# Side-chain swaps in a minibinder against an Endozoicomonas YhcH/YjgK/YiaL family protein

Target, a YhcH/YjgK/YiaL family protein from Endozoicomonas (possibly a single domain): MIFDHISNKEKYRGLPWLYGALEAMAPVTSETFEPGQIVIDEKTLFLNCNAYNSKLESDCFFESHKEYIDVHLMISGEEVIGHNEESLLEVTKAYDAEGDAILYQGNIQTQFVLKAGWFAVFLPGEPHLVGLQCGDDSVPVKKIVAKVAGRLASL

Starting binder, 78 residues: QIIRLKKFEKDENGNYLVELRSLDKDSATRPFEFDKDANRVDTKYKDKVTAEKDGDFLVIKLEDEDGEVYNFVIKLLK

Computed backbone of the complex, before any changes:
């Protein structure tokens, strides 16, 4: 797991798969953001541009991926992201290859606030919970999730 | 609504096949076809879908029944 600010993008030049994802997302602003997808390479790098409202913990769940690395960049708004170890979570849905996801339920061991300009990286097999509201109020969120082919992190 | 690009292909005639699917409305994948000039040529589905070329990209816009617009920006391989 990596958590950093987009202004520090240049220190990741030694990780081409991460640097490439950060370069693709960095030009997007709140004003230029459009819901949908940006496909740089269908198999190795695409961006899911998601607009939603943050939600209550009872509406959140953990997930992990097998095929893709997640790079989450907040463009506008904020959410709490939760992390825990897979062995400490209960699988609620077995791996779905179409969605590239295992779903879980369990406790948040570590959490942080993903604010505009911040990014978080989850490698394949790293469970994460996203979209949690920071307090009593649901807020609008514009977030990009770059999907990077997981094999690139092993090179 | 969450809508995803499920398939993108260019055929031997230069036409684009684009398959879109809603993930939050357990719906079937829907194919759309555009000619080499990005004019829509499929006729089976009444969905509001348009395309245009913008430099190295094909830009596809889908408007859902509530008026929300989704953009699918695809880098065209040389």
């Amino acid at each position: 797991m990596i958590f950093d600010h987009i202004s520090n993008k240049e220190k990741y030049r030694g990780l081409p798969w991460l640097y490439g994802a950060l370069e693709a997302m960095a030009p997007v602003t709140s004003e230029t953001f459009e819901p949908g997808q940006i496909v740089i390479d269908e198999k190795t790098l695409f961006l899911n541009c998601n607009a939603y409202n943050s939600k209550l913990e009872s509406d959140c769940f953990f997930e992990s991926h097998k095929e893709y690395i997640d790079v989450h960049l907040m463009i506008s708004g904020e959410e709490v992201i939760g992390h825990n170890e897979e062995s400490l979570l209960e699988v609620t849905k077995a791996y779905d290859a179409e969605g590239d996801a295992i779903l879980y339920q369990g406790n948040i061991q570590t959490q942080f606030v993903l604010k505009a300009g911040w990014f978080a990286v989850f490698l394949p097999g790293e469970p994460h919970l996203v979209g949690l509201q920071c307090g009593d109020d649901s807020v609008p969120v514009k977030k990009i999730v770059a999907k990077v082919a997981g094999r690139l992190a092993s090179l | 609504q969450i809508i995803r690009l499920k398939k993108f292909e260019k055929d031997e005639n230069g036409n684009y096949l684009v398959e879109l699917r809603s993930l939050d409305k357990d719906s079937a994948t829907r194919p759309f076809e555009f000619d080499k000039d990005a004019n829509r040529v499929d006729t089976k589905y009444k969905d509001k879908v348009t395309a245009e070329k913008d430099g190295d990209f094909l830009v596809i816009k889908l408007e859902d029944e509530d008026g929300e617009v989704y953009n699918f920006v695809i880098k065209l391989l040389k």

The site centered on the target's Gln37–Ile40 strand and the loop before it, Glu34–Gly36. Binder strand 6, including Tyr70–Lys75, paired with this stretch through backbone hydrogen bonds. Binder strand 1 reached target Gln37 and Asn48, while binder Lys6 and Arg21 formed salt bridges with target Glu98.

All structures and outcomes here are model predictions, untested by experiment. Each round made one swap in the current lead, the best design up to that point.

## Round 1: F72V

Taken alone, the F72V variant was predicted to bind less tightly than the starting design. Phe72, on strand 6, had packed against target Gln37. With the much smaller valine, the binder could not be placed confidently, and the swap was dropped.

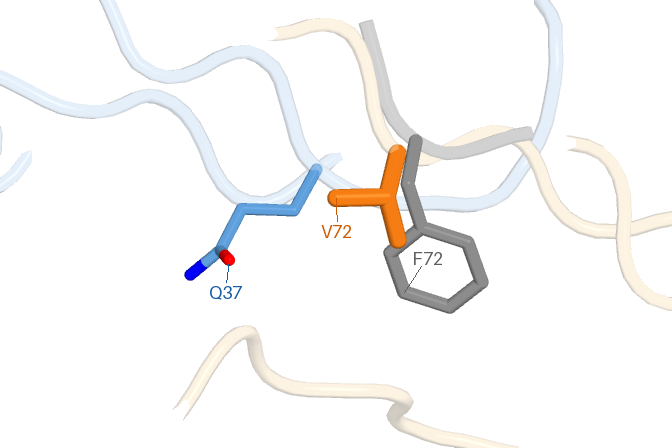
F72V beside target Gln37, with the old side chain in gray, the new one in orange and target residues in blue. Only one of the repeated predictions is pictured each time, with dashes for its possible hydrogen bonds; a bond that most other predictions lack is treated as absent in the text.

## Round 2: V73K

With V73K, the binder was expected to bind far more tightly, and this became the current lead. Like valine, lysine made backbone hydrogen bonds with target Gln37 and Val39 and packed on Ile38. The new contacts lay elsewhere: binder Phe57 and Lys75 both met target Ile40. The longer, unbranched side chain may have let the paired strands settle differently.

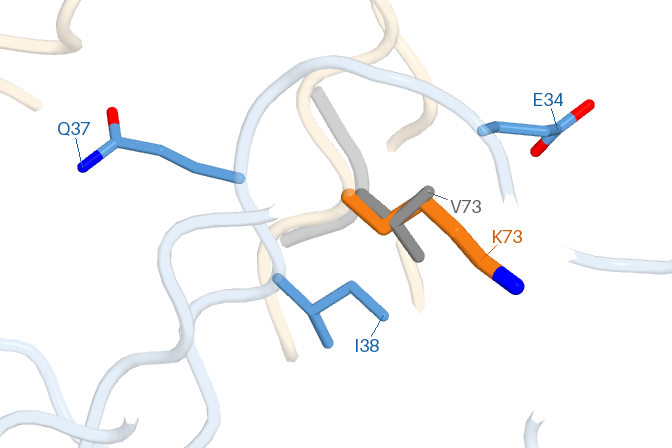
V73K with target Glu34, Gln37 and Ile38.

## Round 3: R4Y

R4Y was modeled next, and it appeared to impair binding severely. Arg4, on strand 1, had rested against target Gln37 and Asn48, whereas the variant had no reliable placement. A rigid ring may fit these polar amides less well than arginine's long, flexible chain.

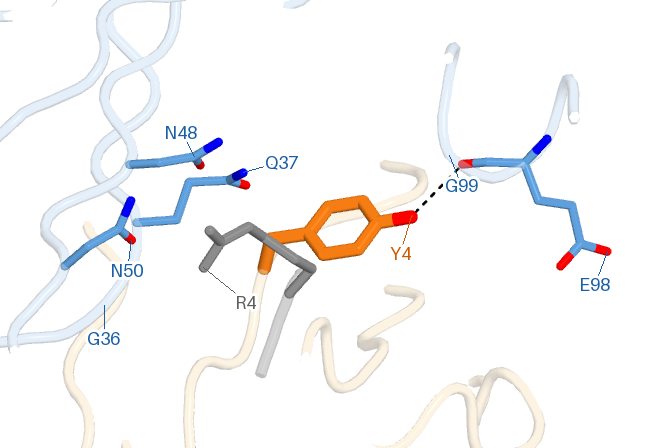
R4Y with target Gly36, Gln37, Asn48, Asn50, Glu98 and Gly99.

## Round 4: F8Y

Here F8Y was examined, and predicted binding was greatly diminished. Both rings at this strand 1 position only grazed target Glu42, but binder Lys75 lost its packing on target Ile40. The local contacts did not explain why one added hydroxyl cost so much.

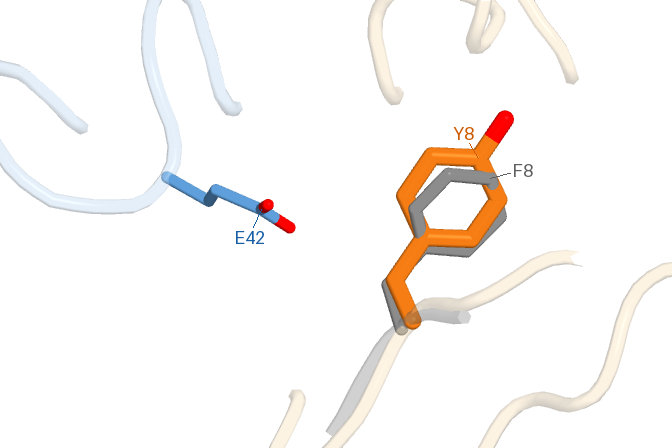
F8Y beside target Glu42.

## Round 5: Y70W

The Y70W variant was predicted to bind more tightly than the current lead, which it replaced, retaining Lys73. Tyrosine and tryptophan both packed on target Pro35 from strand 6. Proline rings stack well against aromatic faces, and the broader indole probably offered more surface.

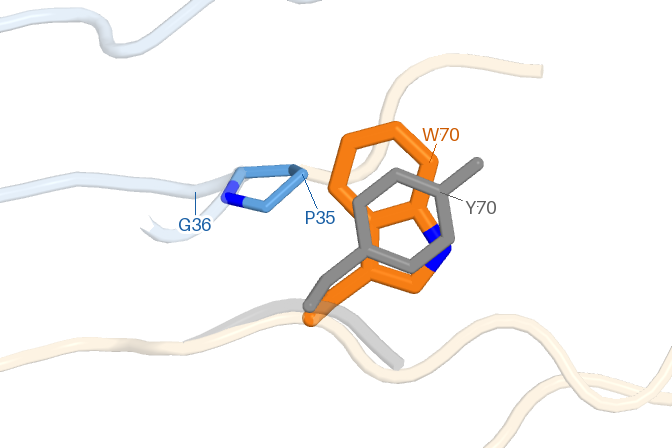
Y70W with target Pro35 and Gly36.

## Round 6: F72N

With F72N, the binder was expected to bind far less tightly. Replacing the ring that lay against target Gln37 left no dependable model of the complex. Asparagine can hydrogen-bond with glutamine, but it was perhaps too small to stand in for the ring.

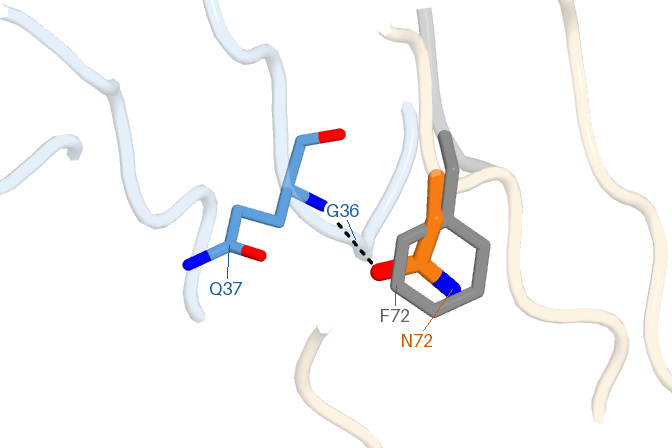
F72N with target Gly36 and Gln37.

## Round 7: N71D

As modeled, N71D appeared to impair binding heavily. Asn71, on strand 6, had packed on target Glu34, paired its backbone with Pro35 and Gln37, and made another hydrogen bond to the Pro35 backbone. The variant's position was uncertain. Aspartate lacks the amide hydrogen donor and would put negative charge near Glu34, and either change could have hurt.

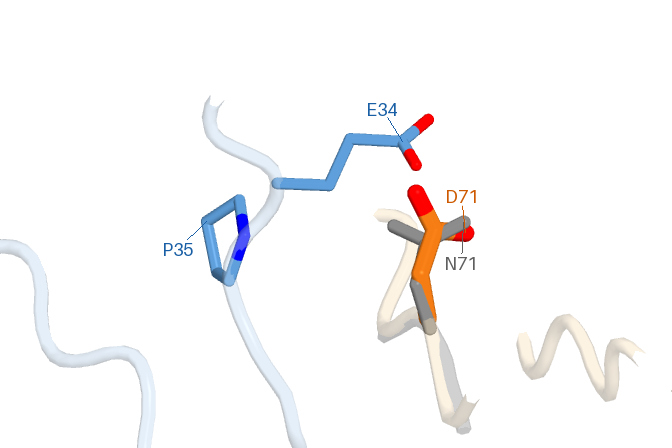
N71D, laid onto the earlier design's pose, with target Glu34 and Pro35.

## Round 8: F72E

When F72E was examined, computed binding fell sharply. No trustworthy arrangement emerged to replace the one with Phe72 against target Gln37. Glutamate removed the aromatic surface and added a charge, which may have been unwelcome at a site bordered by acidic residues.

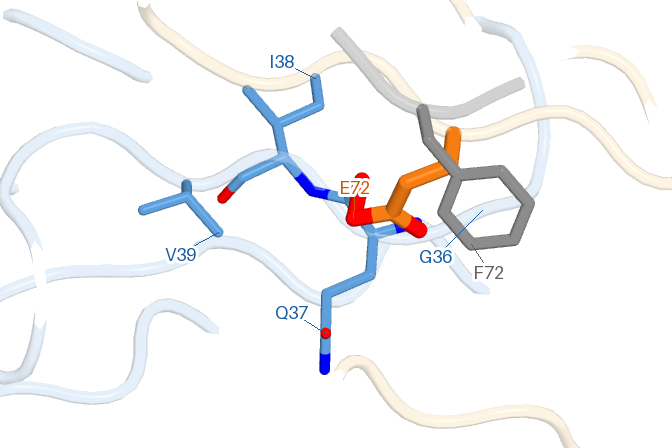
F72E with target Gly36, Gln37, Ile38 and Val39.

## Round 9: K75V

The K75V variant was predicted to bind far less tightly than the current lead. Valine preserved this strand 6 position's backbone bonding with target Val39 and its packing on Ile40, but binder Phe57 lost contact with Ile40. The short, branched side chain may have disturbed how the two binder residues shared that isoleucine.

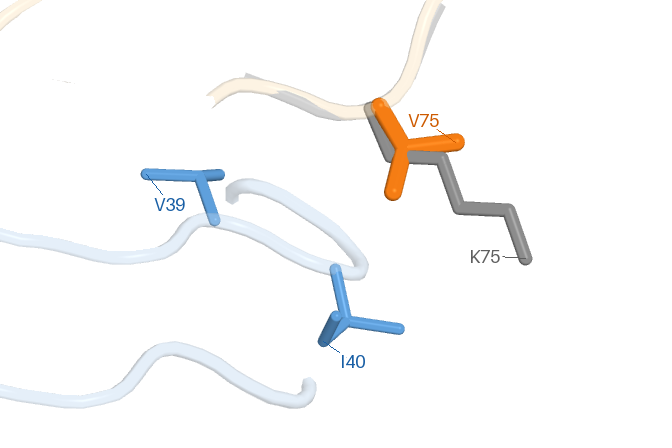
K75V with target Val39 and Ile40.

## Round 10: K73M

With K73M, the binder was expected to bind about as tightly, and Lys73 was kept. Methionine reproduced the backbone bonds with target Gln37 and Val39 and the packing on Ile38. This suggested that lysine's advantage over valine came from its long, unbranched shape more than its charge.

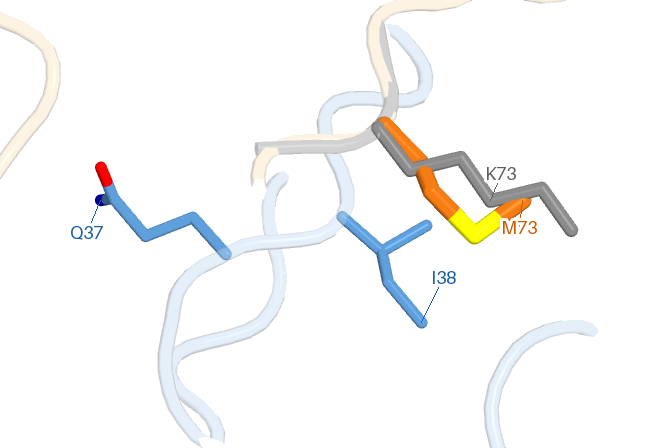
K73M with target Gln37 and Ile38.

## Round 11: W70F

The modeled W70F swap appeared to impair binding. Tryptophan had packed on target Pro35, which phenylalanine only brushed. Since tyrosine had also fared worse than tryptophan, the larger ring system seemed to cover this proline best.

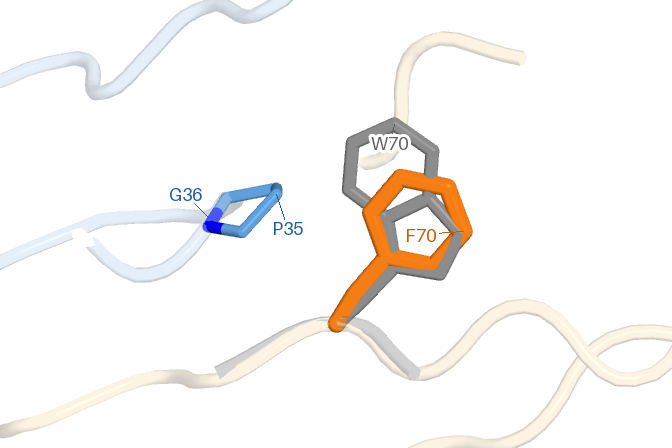
W70F with target Pro35 and Gly36.

## Round 12: R4N

Here R4N was examined, and predicted binding was much diminished. In the current lead, Arg4 packed on target Gln37 and Asn48 and hydrogen-bonded to Asn50. Asparagine kept only the Gln37 contact, and binder Trp70 came away from target Pro35. Polarity without arginine's reach was apparently insufficient.

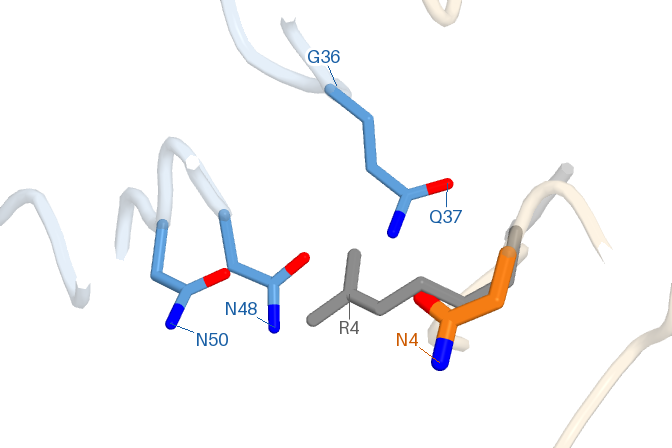
R4N with target Gly36, Gln37, Asn48 and Asn50.

## Round 13: F57G

Taken alone, the F57G variant was predicted to bind far less tightly. Phe57, on strand 5, had packed on target Ile40, and without it the binder's placement was doubtful. Glycine removed that hydrophobic contact and may also have loosened the binder's own sheet.

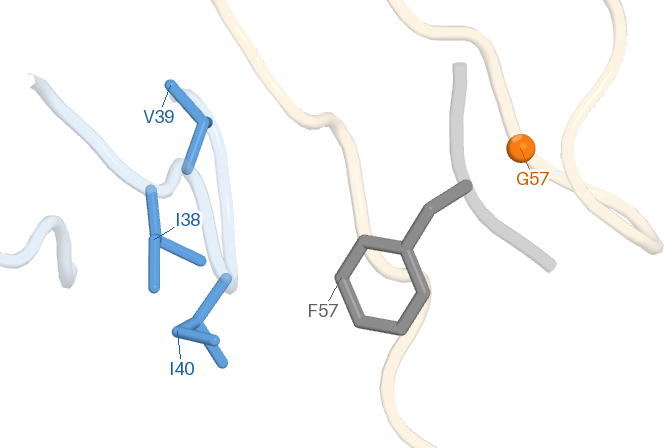
F57G with target Ile38, Val39 and Ile40.

## Round 14: F72Q

With F72Q, the binder was expected to bind less tightly. Glutamine exchanged packing on target Gln37 for a hydrogen bond to it. Binder Phe57 gained contact with target Ile38, and binder Trp70 with target Gly36. Binder Arg4, however, left target Gln37, Asn48 and Asn50 for a hydrogen bond to the Glu98 backbone. The new contacts apparently did not repay those lost.

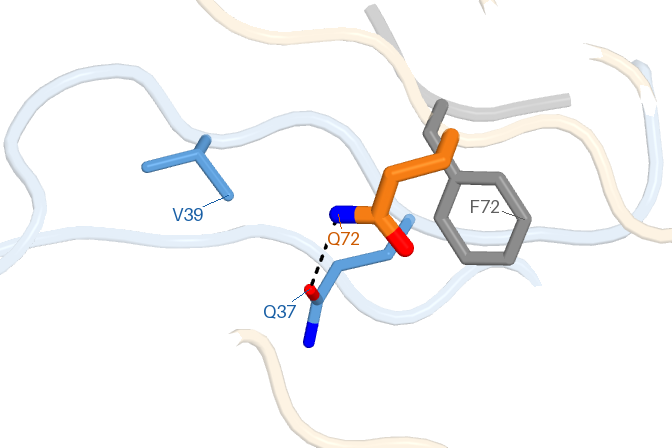
F72Q with target Gln37 and Val39.

## Round 15: I74M

As modeled, I74M appeared to impair binding greatly. Both side chains packed on target Val39, but binder Phe8 lost a backbone hydrogen bond to target Glu42, and binder Lys75 no longer met target Ile40. Branched isoleucine may have held this end of strand 6 more firmly than flexible methionine.

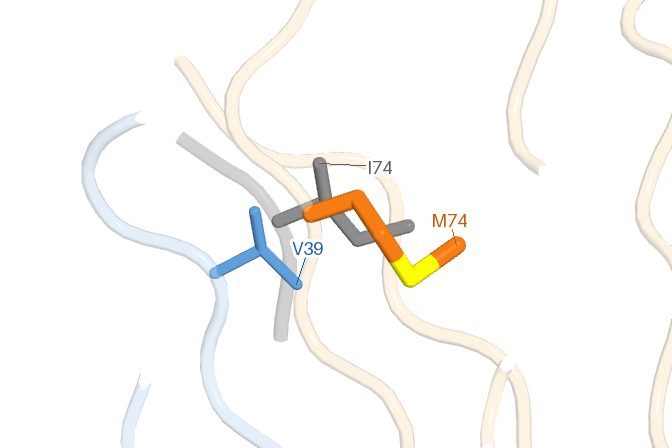
I74M beside target Val39.

## Round 16: F72W

Here F72W was examined, and predicted binding was essentially unaffected, so Phe72 stayed. Tryptophan maintained the packing on target Gln37 and added a hydrogen bond to it. A different aromatic side chain was thus tolerated, although the extra bond brought no evident gain.

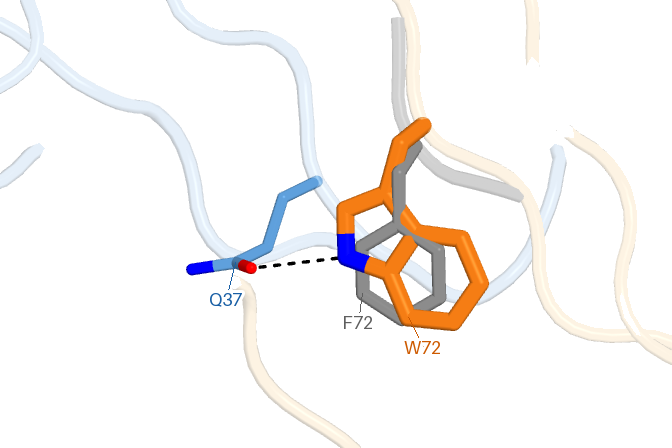
F72W beside target Gln37.

## Round 17: R21Y

The R21Y variant was predicted to bind less tightly than the current lead. Arg21, on strand 2, had formed a salt bridge with target Glu98, which neutral tyrosine scarcely reached. Binder Arg4 also lost its hydrogen bond to target Asn50. Losing the charge pair was a plausible cause of the decline.

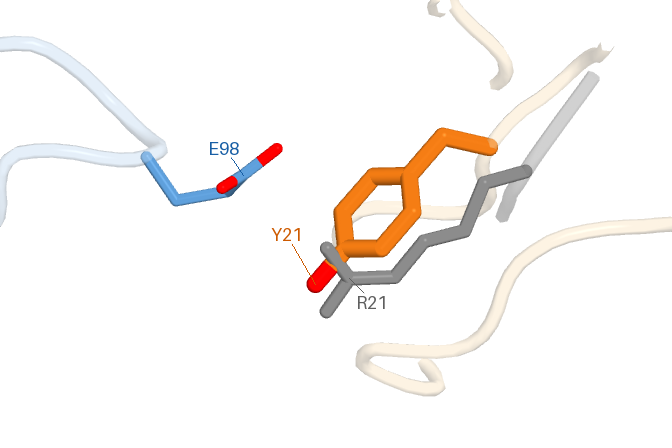
R21Y beside target Glu98.

## Round 18: F72M

With F72M, the binder was expected to bind far less tightly. Methionine still packed on target Gln37, and binder Leu5, Arg21 and Trp70 gained packing on target Val39, Glu98 and Gly36, respectively. Yet binder Arg4 lost target Gln37, Asn48 and Asn50, as it had with F72Q. An aromatic ring at position 72 may therefore have helped to position Arg4.

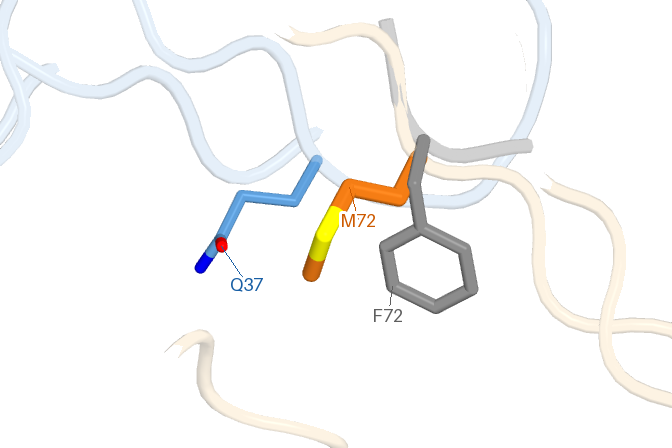
F72M beside target Gln37.

## Final design

The best design carried only V73K and Y70W. It was predicted to bind far more tightly than the start, with a confidently modeled interface.

Final binder: QIIRLKKFEKDENGNYLVELRSLDKDSATRPFEFDKDANRVDTKYKDKVTAEKDGDFLVIKLEDEDGEVWNFKIKLLK

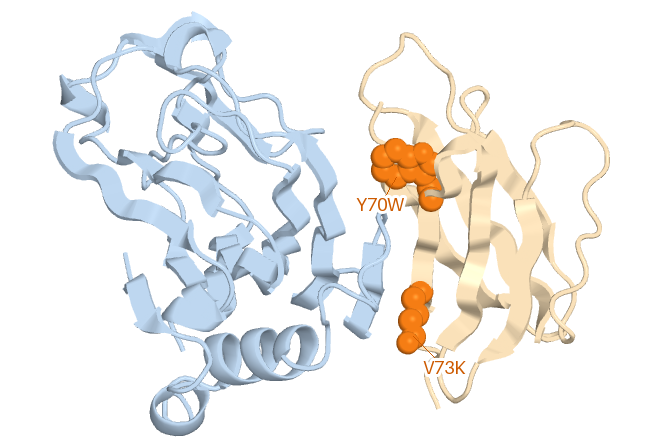
The whole final complex, with the target in pale blue, the binder in pale orange and the side chains that differ from the start as orange spheres.

## What the predictions favor

The predictions favored a binder strand paired with target Pro35, Gln37 and Val39 through the backbone of positions 71, 73 and 75. Along it, they preferred tryptophan at 70 over target Pro35, asparagine at 71 beside Glu34, and phenylalanine or tryptophan at 72 against Gln37. Position 73 suited a long, unbranched lysine or methionine on target Ile38, and position 74 suited isoleucine on Val39. Binder Lys75 and Phe57 together covered target Ile40.

Around this strand, the models favored binder Arg4 reaching target Gln37, Asn48 and Asn50, and binder Arg21 pairing with target Glu98. Salt bridges from binder Lys6 to target Glu98 and from binder Lys61 to target Glu34 were also present, but neither lysine was swapped.

The predictions argued against nonaromatic residues at 72, aspartate at 71, smaller rings at 70, valine at 73 or 75, methionine at 74, glycine at 57, tyrosine at 8, and replacing arginine at 4 or 21. Keeping a swapped residue's own contacts was often insufficient, since several unfavorable swaps did so while contacts elsewhere were lost.